# Mutations of a minibinder against an SCP2 sterol-binding domain-containing protein from Actinomycetes

Target sequence: MTTKPAADEMFRFIGSTFEAARSDEAILAKMKGLQGTMKVITTDPDGVLIIDMATQEAREGSAEEEADATLRMSTTAANLFWQGELNLLASMTRGLVRVQGKKSLIVRVLPIATKLFPLYVQTVTDAGREDLLVEKPSPASA

Starting binder sequence: SDENDEKVAEFYSKFYPAIEDPEARYYIRRALNAPSPAERRRWRERLFDRFDRLPERQSDPNLYRLLAALAAQ

Backbone model:
Amino acid sequence: MTTKPAADEMFRFIGSTFEAARSDEAILAKMKGLQGTMKVITTDPDGVLIIDMATQEAREGSAEEEADATLRMSTTAANLFWQGELNLLASMTRGLVRVQGKKSLIVRVLPIATKLFPLYVQTVTDAGREDLLVEKPSPASA
Amino acid sequence: SDENDEKVAEFYSKFYPAIEDPEARYYIRRALNAPSPAERRRWRERLFDRFDRLPERQSDPNLYRLLAALAAQ
Repeated sequence: MTTKPAADEMFRFIGSTFEAARSDEAILAKMKGLQGTMKVITTDPDGVLIIDMATQEAREGSAEEEADATLRMSTTAANLFWQGELNLLASMTRGLVRVQGKKSLIVRVLPIATKLFPLYVQTVTDAGREDLLVEKPSPASA
Repeated sequence: SDENDEKVAEFYSKFYPAIEDPEARYYIRRALNAPSPAERRRWRERLFDRFDRLPERQSDPNLYRLLAALAAQ
């Protein structure tokens, strides 16, 4: 495998992350009251993900599909973001992540997204794709 | 809580001088001077709505940071 996920892997990893989040009472409580859909268009490889904040689900979509906010980034950037290795707001300022539509949705969900990072890392690990993760020292070894 | 309200007021005060959009500045002032938590929330929502209406090219990083801090509360 390359050092970046395939498009179908991104759908699976992020979809499984939201599935795990729906089973976690503390995380689910923080997601309550969110509304809106986010469309994430990734490149290299190309993919389109639809994230529904009201149902806490992620699925494959199409580039033409309507959403409240659209984000554009590389697949590498998406993988880094979901493991907590990309500062999204800084990346938007530098043009590495581009945003259209309801920008406030991104701002509202970002603090909650940080609670999902460990779930994404676990999903990637369970899939045997630790090669996609940035190495971090364990708390005991740090 | 009183601590949460103090933090929110600190965020507004910290970022207000750097925010240039007159409508956003107005909503921030109204939120700071709101007589109740309910009124403060209404001005906050108007601020978020204004943010959505601003073009991406006119995106103010200080407004982004303020709104992110408010959303995290």

All structures and effects on binding described here were computed from models of the complex, not measured.

## Round 1: E45Y + F51E

Introduced into the starting design, the initial baseline, E45Y + F51E was predicted to impair binding severely. On binder helix 3, E45 had formed a salt bridge with target R108, and F51 had packed against target K103, S104 and V107. The variant could not be reliably placed on the target. Losing the charge pair, putting a carboxylate beside a nonpolar valine, or both may have been responsible.

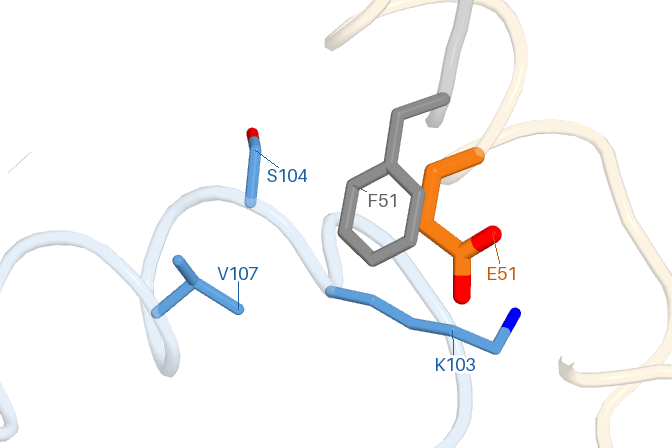
F51E near target K103, S104 and V107, with the old side chain in gray, the new one in orange and target residues in blue. Each close-up shows one of several predicted models, with close polar atoms joined by dashes; the description keeps to bonds found in a majority of the models.

## Round 2: F51M + L67A

With F51M + L67A, the binder's predicted hold was essentially unchanged, and the baseline was kept. M51 retained the backbone hydrogen bond to target K103 but packed only against target V107, which binder F48 and A67 (helix 4) now also met. This rearranged nonpolar packing may have offset the loss of the ring.

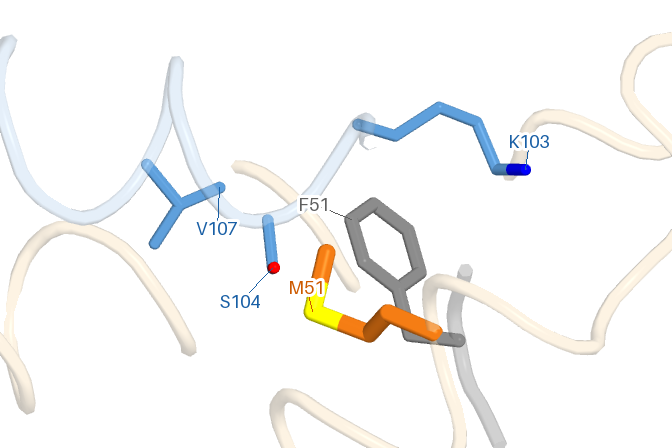
F51M with target K103, S104 and V107.

## Round 3: F48V + F51W

Under F48V + F51W, the modelled interface became far weaker. Binder F48 had rested against target S104 and R108, one helical turn from F51, and the variant had no dependable binding pose. Valine may have left a gap, or tryptophan may have crowded the target helix.

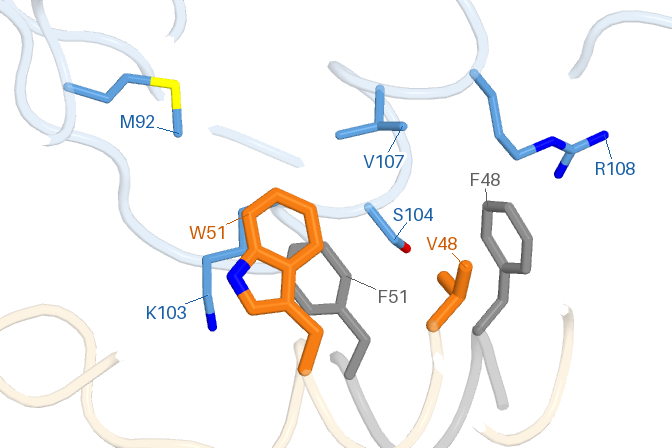
F48V + F51W with target M92, K103, S104, V107 and R108.

## Round 4: A71V

Taken on its own, A71V appeared binding-neutral in the prediction and was not retained. This helix 4 position exchanged packing on target V107 for packing on target R108, while binder Y64 gained contact with target L89. The extra bulk seemed to shift the contacts without improving the fit.

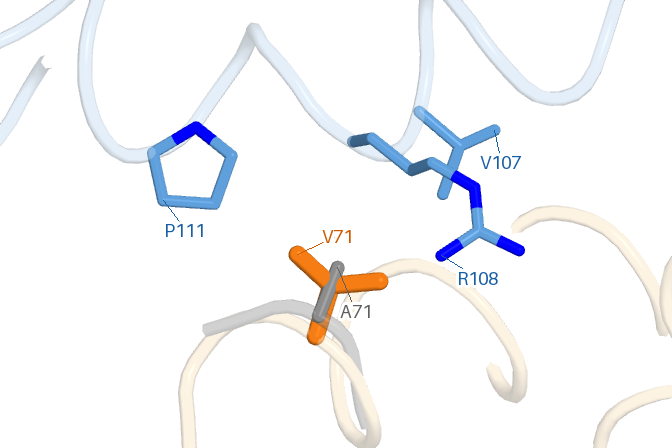
A71V with target V107, R108 and P111.

## Round 5: L54V + R57E

Swapped into the baseline, L54V + R57E boosted predicted binding, and the variant became the new baseline. Both positions lay in the binder loop between helices 3 and 4. Residue 54 kept its backbone hydrogen bond to target K103, and residue 57 had no persistent target contact before or after. However, binder S59 gained a hydrogen bond to target K103, and binder Y64 packed against target L89. The loop may have settled differently, or its more negative charge may have suited the lysine-bearing site.

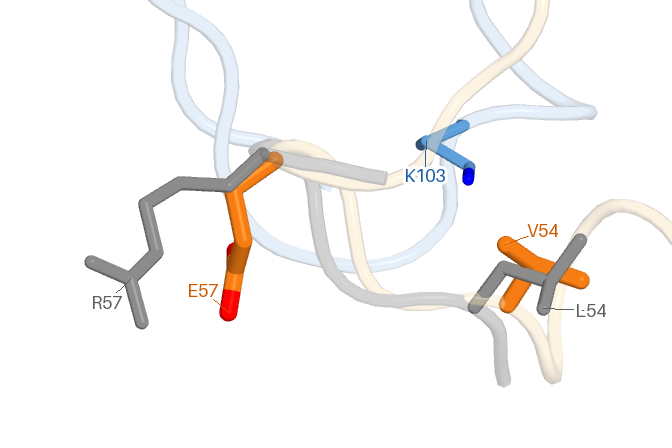
L54V + R57E with target K103.

## Round 6: R65P + A68E

With R65P + A68E, the predicted hold loosened. On binder helix 4, A68 had only grazed target L89, V107 and P111, whereas E68 packed against L89, bringing a charge to a hydrophobic surface. Position 65 stayed clear of the target, but proline could have distorted the helix. Either change might explain why binder Y64 lost contact with target V107.

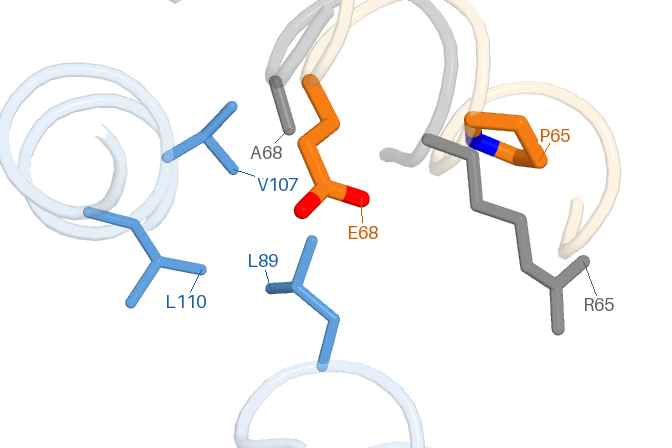
R65P + A68E with target L89, V107 and L110.

## Round 7: A71F

Under A71F, the predicted interface became much weaker. Binder A71 had fitted against target V107, but phenylalanine left the complex without a well-defined arrangement. Since valine had been tolerated, the space here probably accommodated a small side chain but not an aromatic ring.

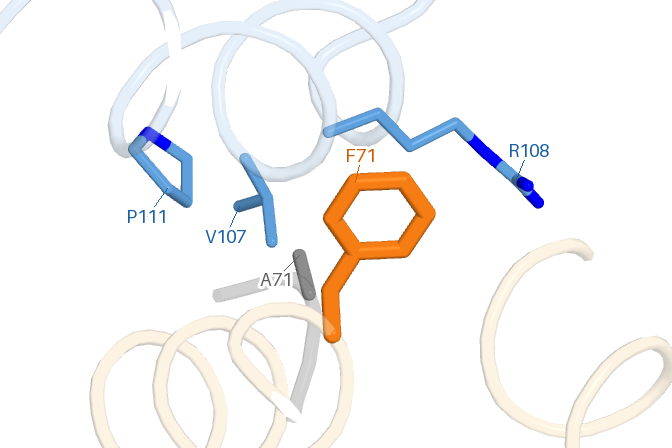
A71F with target V107, R108 and P111.

## Round 8: S59R

By itself, S59R appeared to leave predicted binding about the same and was not adopted. The loop serine had hydrogen-bonded to target K103, whereas arginine reached the backbone of target M92 and T93. Binder P61 and Y64 gained packing on target T93, but Y64 lost target V107, so gains and losses apparently balanced.

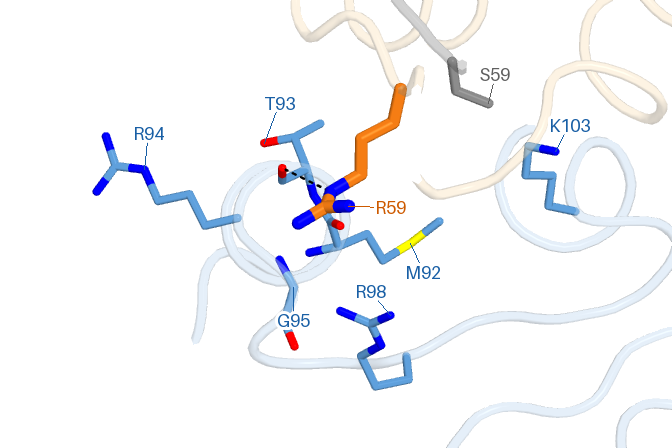
S59R with target M92, T93, R94, G95, R98 and K103.

## Round 9: F51H

Placed in the baseline, F51H impaired predicted binding. H51 kept the backbone hydrogen bond and packing with target K103 but lost target S104 and V107. Its smaller, more polar ring probably covered this surface less well than phenylalanine.

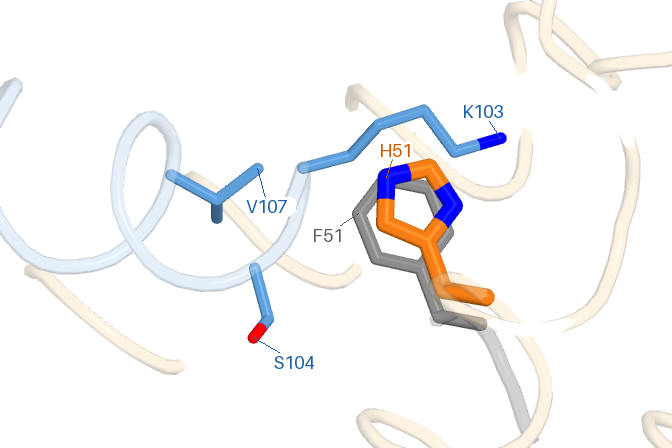
F51H with target K103, S104 and V107.

## Round 10: A18T + Y64L

With A18T + Y64L, the predicted hold tightened, and both mutations entered the baseline. Position 18, on binder helix 1, had no lasting target contact in either form. On helix 4, Y64 had touched target L89, M92, K103 and V107, whereas L64 met only L89 and M92. Binder P61 gained packing on target T93, and binder S59 lost its hydrogen bond to target K103. Leucine may have fitted the aliphatic patch more snugly, although its effect was not separated from that of A18T.

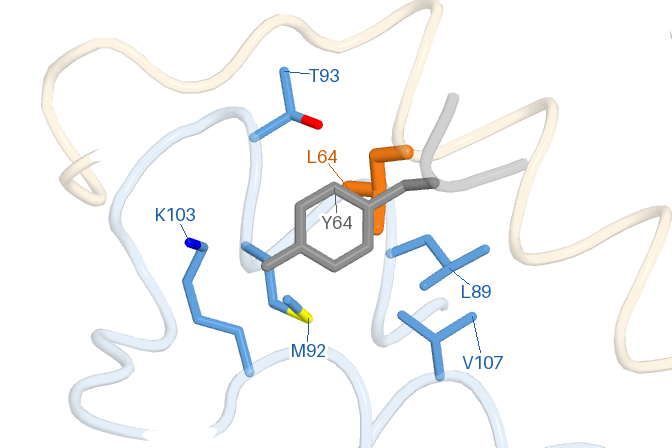
Y64L with target L89, M92, T93, K103 and V107.

## Round 11: D52Y + A68Y

Under D52Y + A68Y, the computed interface became far weaker. Binder D52, on helix 3, had packed against target K102 and S104 and hydrogen-bonded to S104 and to the backbone of K103 and S104. Aspartate is well suited to capping the start of a helix in this way, a role tyrosine would fill poorly. A second tyrosine at 68 may also have crowded target L89 and V107. No credible pose emerged to distinguish these explanations.

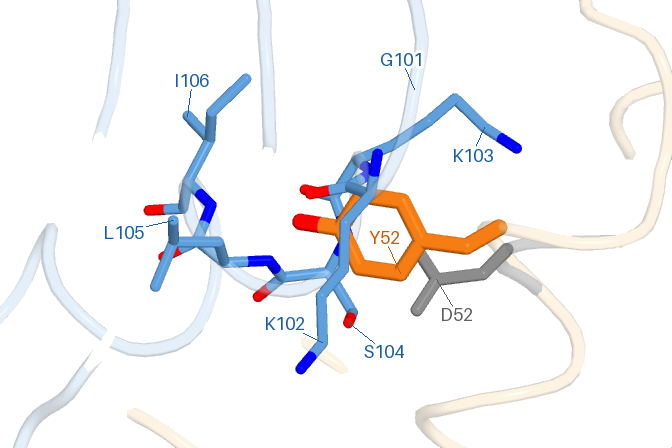
D52Y, laid onto the earlier design's pose, with target residues G101 to I106.

## Round 12: F51Y

Taken alone, F51Y appeared to favor binding in the model and was carried forward. Y51 retained the backbone hydrogen bond to target K103 and packing on target K103 and S104, but not V107. Binder S59 regained its hydrogen bond to target K103. The added hydroxyl had no identified bonding partner on the target, so the benefit may have come from a subtle repositioning.

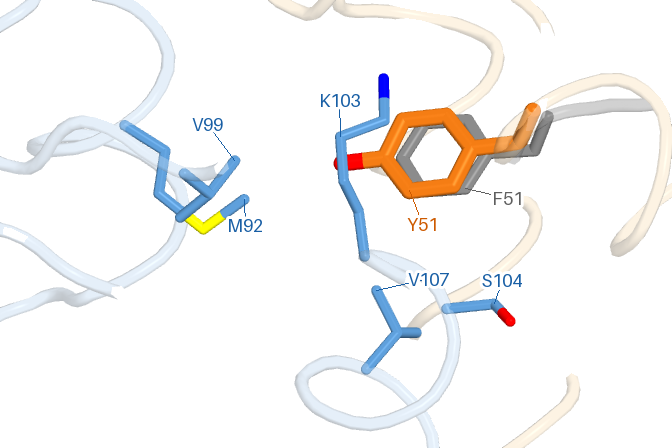
F51Y with target M92, V99, K103, S104 and V107.

## Round 13: Y51F + E56N

Swapped into the baseline, Y51F + E56N sharply impaired predicted binding. The first mutation undid the preceding gain, despite restoring contact with target V107. In the binder loop, E56 had packed against target V99 and K103 and formed a salt bridge with K103. N56 hydrogen-bonded to that lysine and to the V99 backbone, but a neutral amide probably could not make up for the charge pair.

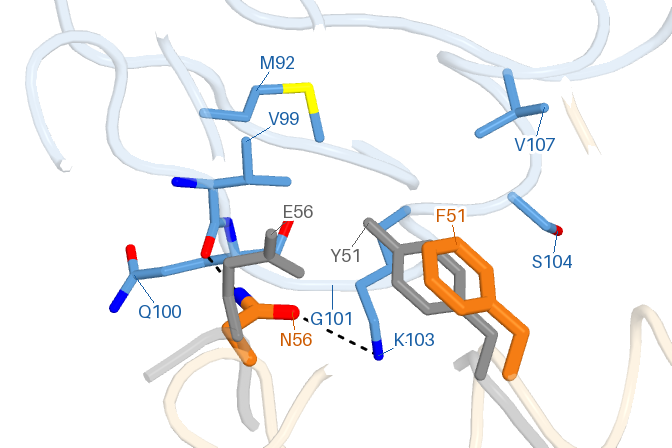
Y51F + E56N with target M92, V99, Q100, G101, K103, S104 and V107.

## Round 14: R44A + Y51R

With R44A + Y51R, the predicted hold loosened greatly. R44, on binder helix 3, had made no stable contact in the baseline, whereas Y51 had lain against target K103 and S104. The variant's position on the target was uncertain. Replacing the ring with a positive charge beside a lysine was a plausible cause, though R44A may have contributed.

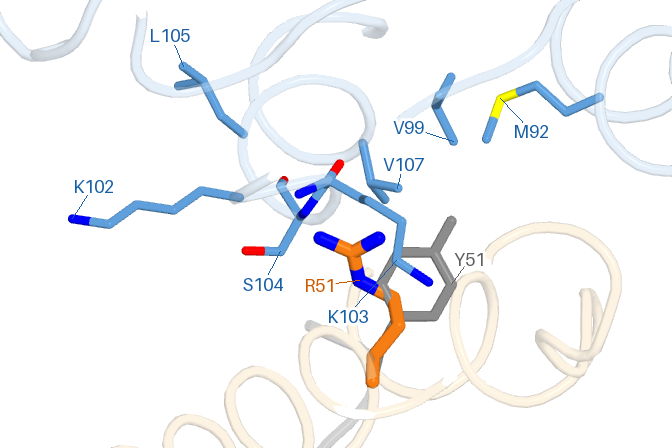
Y51R, laid onto the earlier design's pose, with target M92, V99, K102 to L105 and V107.

## Round 15: Y51F + A72E

Under Y51F + A72E, the modelled interface became much weaker. F51 again met target V107, and binder S59 lost its hydrogen bond to target K103. Near the end of binder helix 4, A72 had only brushed target P111, whereas E72 packed against it without a charge partner. Binder R44 also came close to the like-charged target R108. These changes may have compounded the loss of tyrosine.

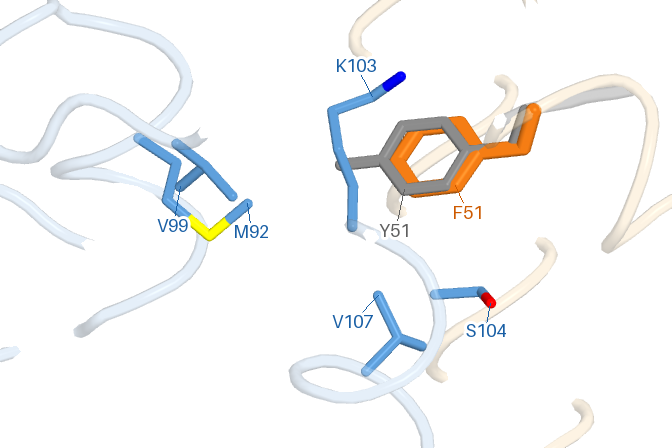
Y51F with target M92, V99, K103, S104 and V107.

## Round 16: E56N

On its own, E56N appeared to disfavor predicted binding, though less than when paired with Y51F. Hydrogen bonds to target K103 and the V99 backbone replaced the salt bridge and the packing on both residues. This suggested that the charge and reach of glutamate mattered.

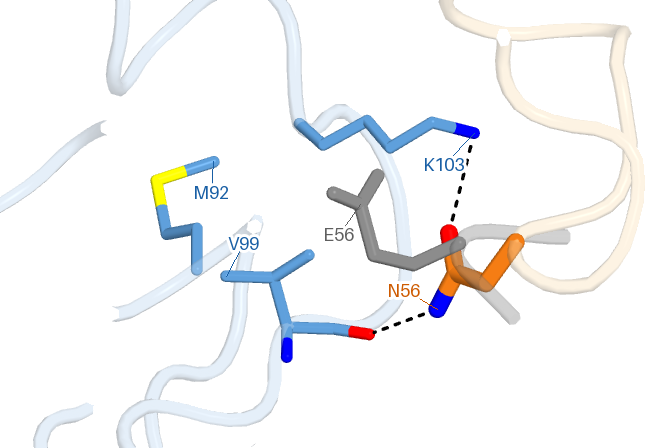
E56N with target M92, V99 and K103.

## Round 17: A72V

Introduced into the baseline, A72V severely impaired predicted binding. Like alanine, valine made only marginal contact with target P111, while the distant binder S59 lost its hydrogen bond to target K103. The local contacts did not explain so large an effect.

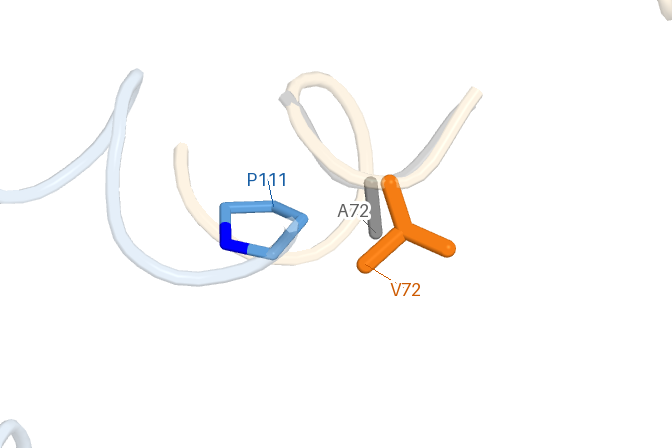
A72V with target P111.

## Final design

The best design was that of round 12, carrying A18T + F51Y + L54V + R57E + Y64L. Its interface was modelled with confidence, and it was predicted to bind far better than the starting design.

Final binder sequence: SDENDEKVAEFYSKFYPTIEDPEARYYIRRALNAPSPAERRRWRERLFDRYDRVPEEQSDPNLLRLLAALAAQ

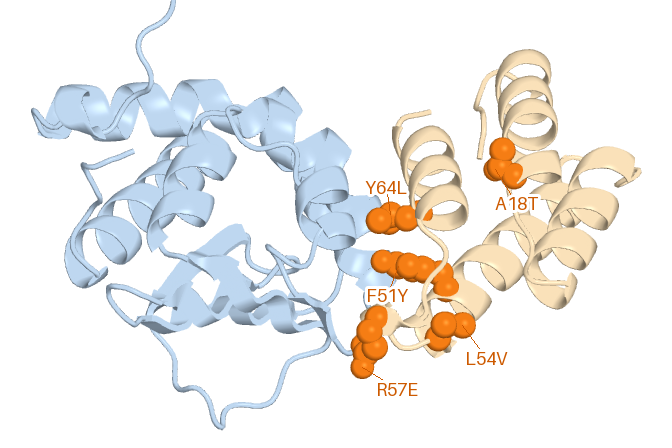
The final complex, with the target in pale blue, the binder in pale orange and side chains that differ from the start as orange spheres.

## What the predictions favored

The modelled interface centered on target K103 and S104. The predictions favored a binder that surrounded K103 with backbone hydrogen bonds from positions 51 and 54 and a glutamate salt bridge from 56, with aspartate at 52 capping the target helix. S59 added a hydrogen bond, although arginine was tolerated there. At 51, tyrosine did best, ahead of phenylalanine; methionine was tolerated alongside L67A, and histidine did worse.

Binder F48 covered target S104, V107 and R108, and binder E45 paired with R108. Like D52, these two were changed only in double mutants, so their individual importance remained an inference.

On binder helix 4, the predictions favored compact, nonpolar side chains: leucine at 64 against target L89 and M92, alanine at 68 and 72, and alanine or valine at 71. They disfavored an aromatic ring at 71, valine at 72 and asparagine at 56. Charged residues at 51, 68 or 72, tyrosine at 68 and proline at 65 also appeared only in poorer designs, but none was tested alone.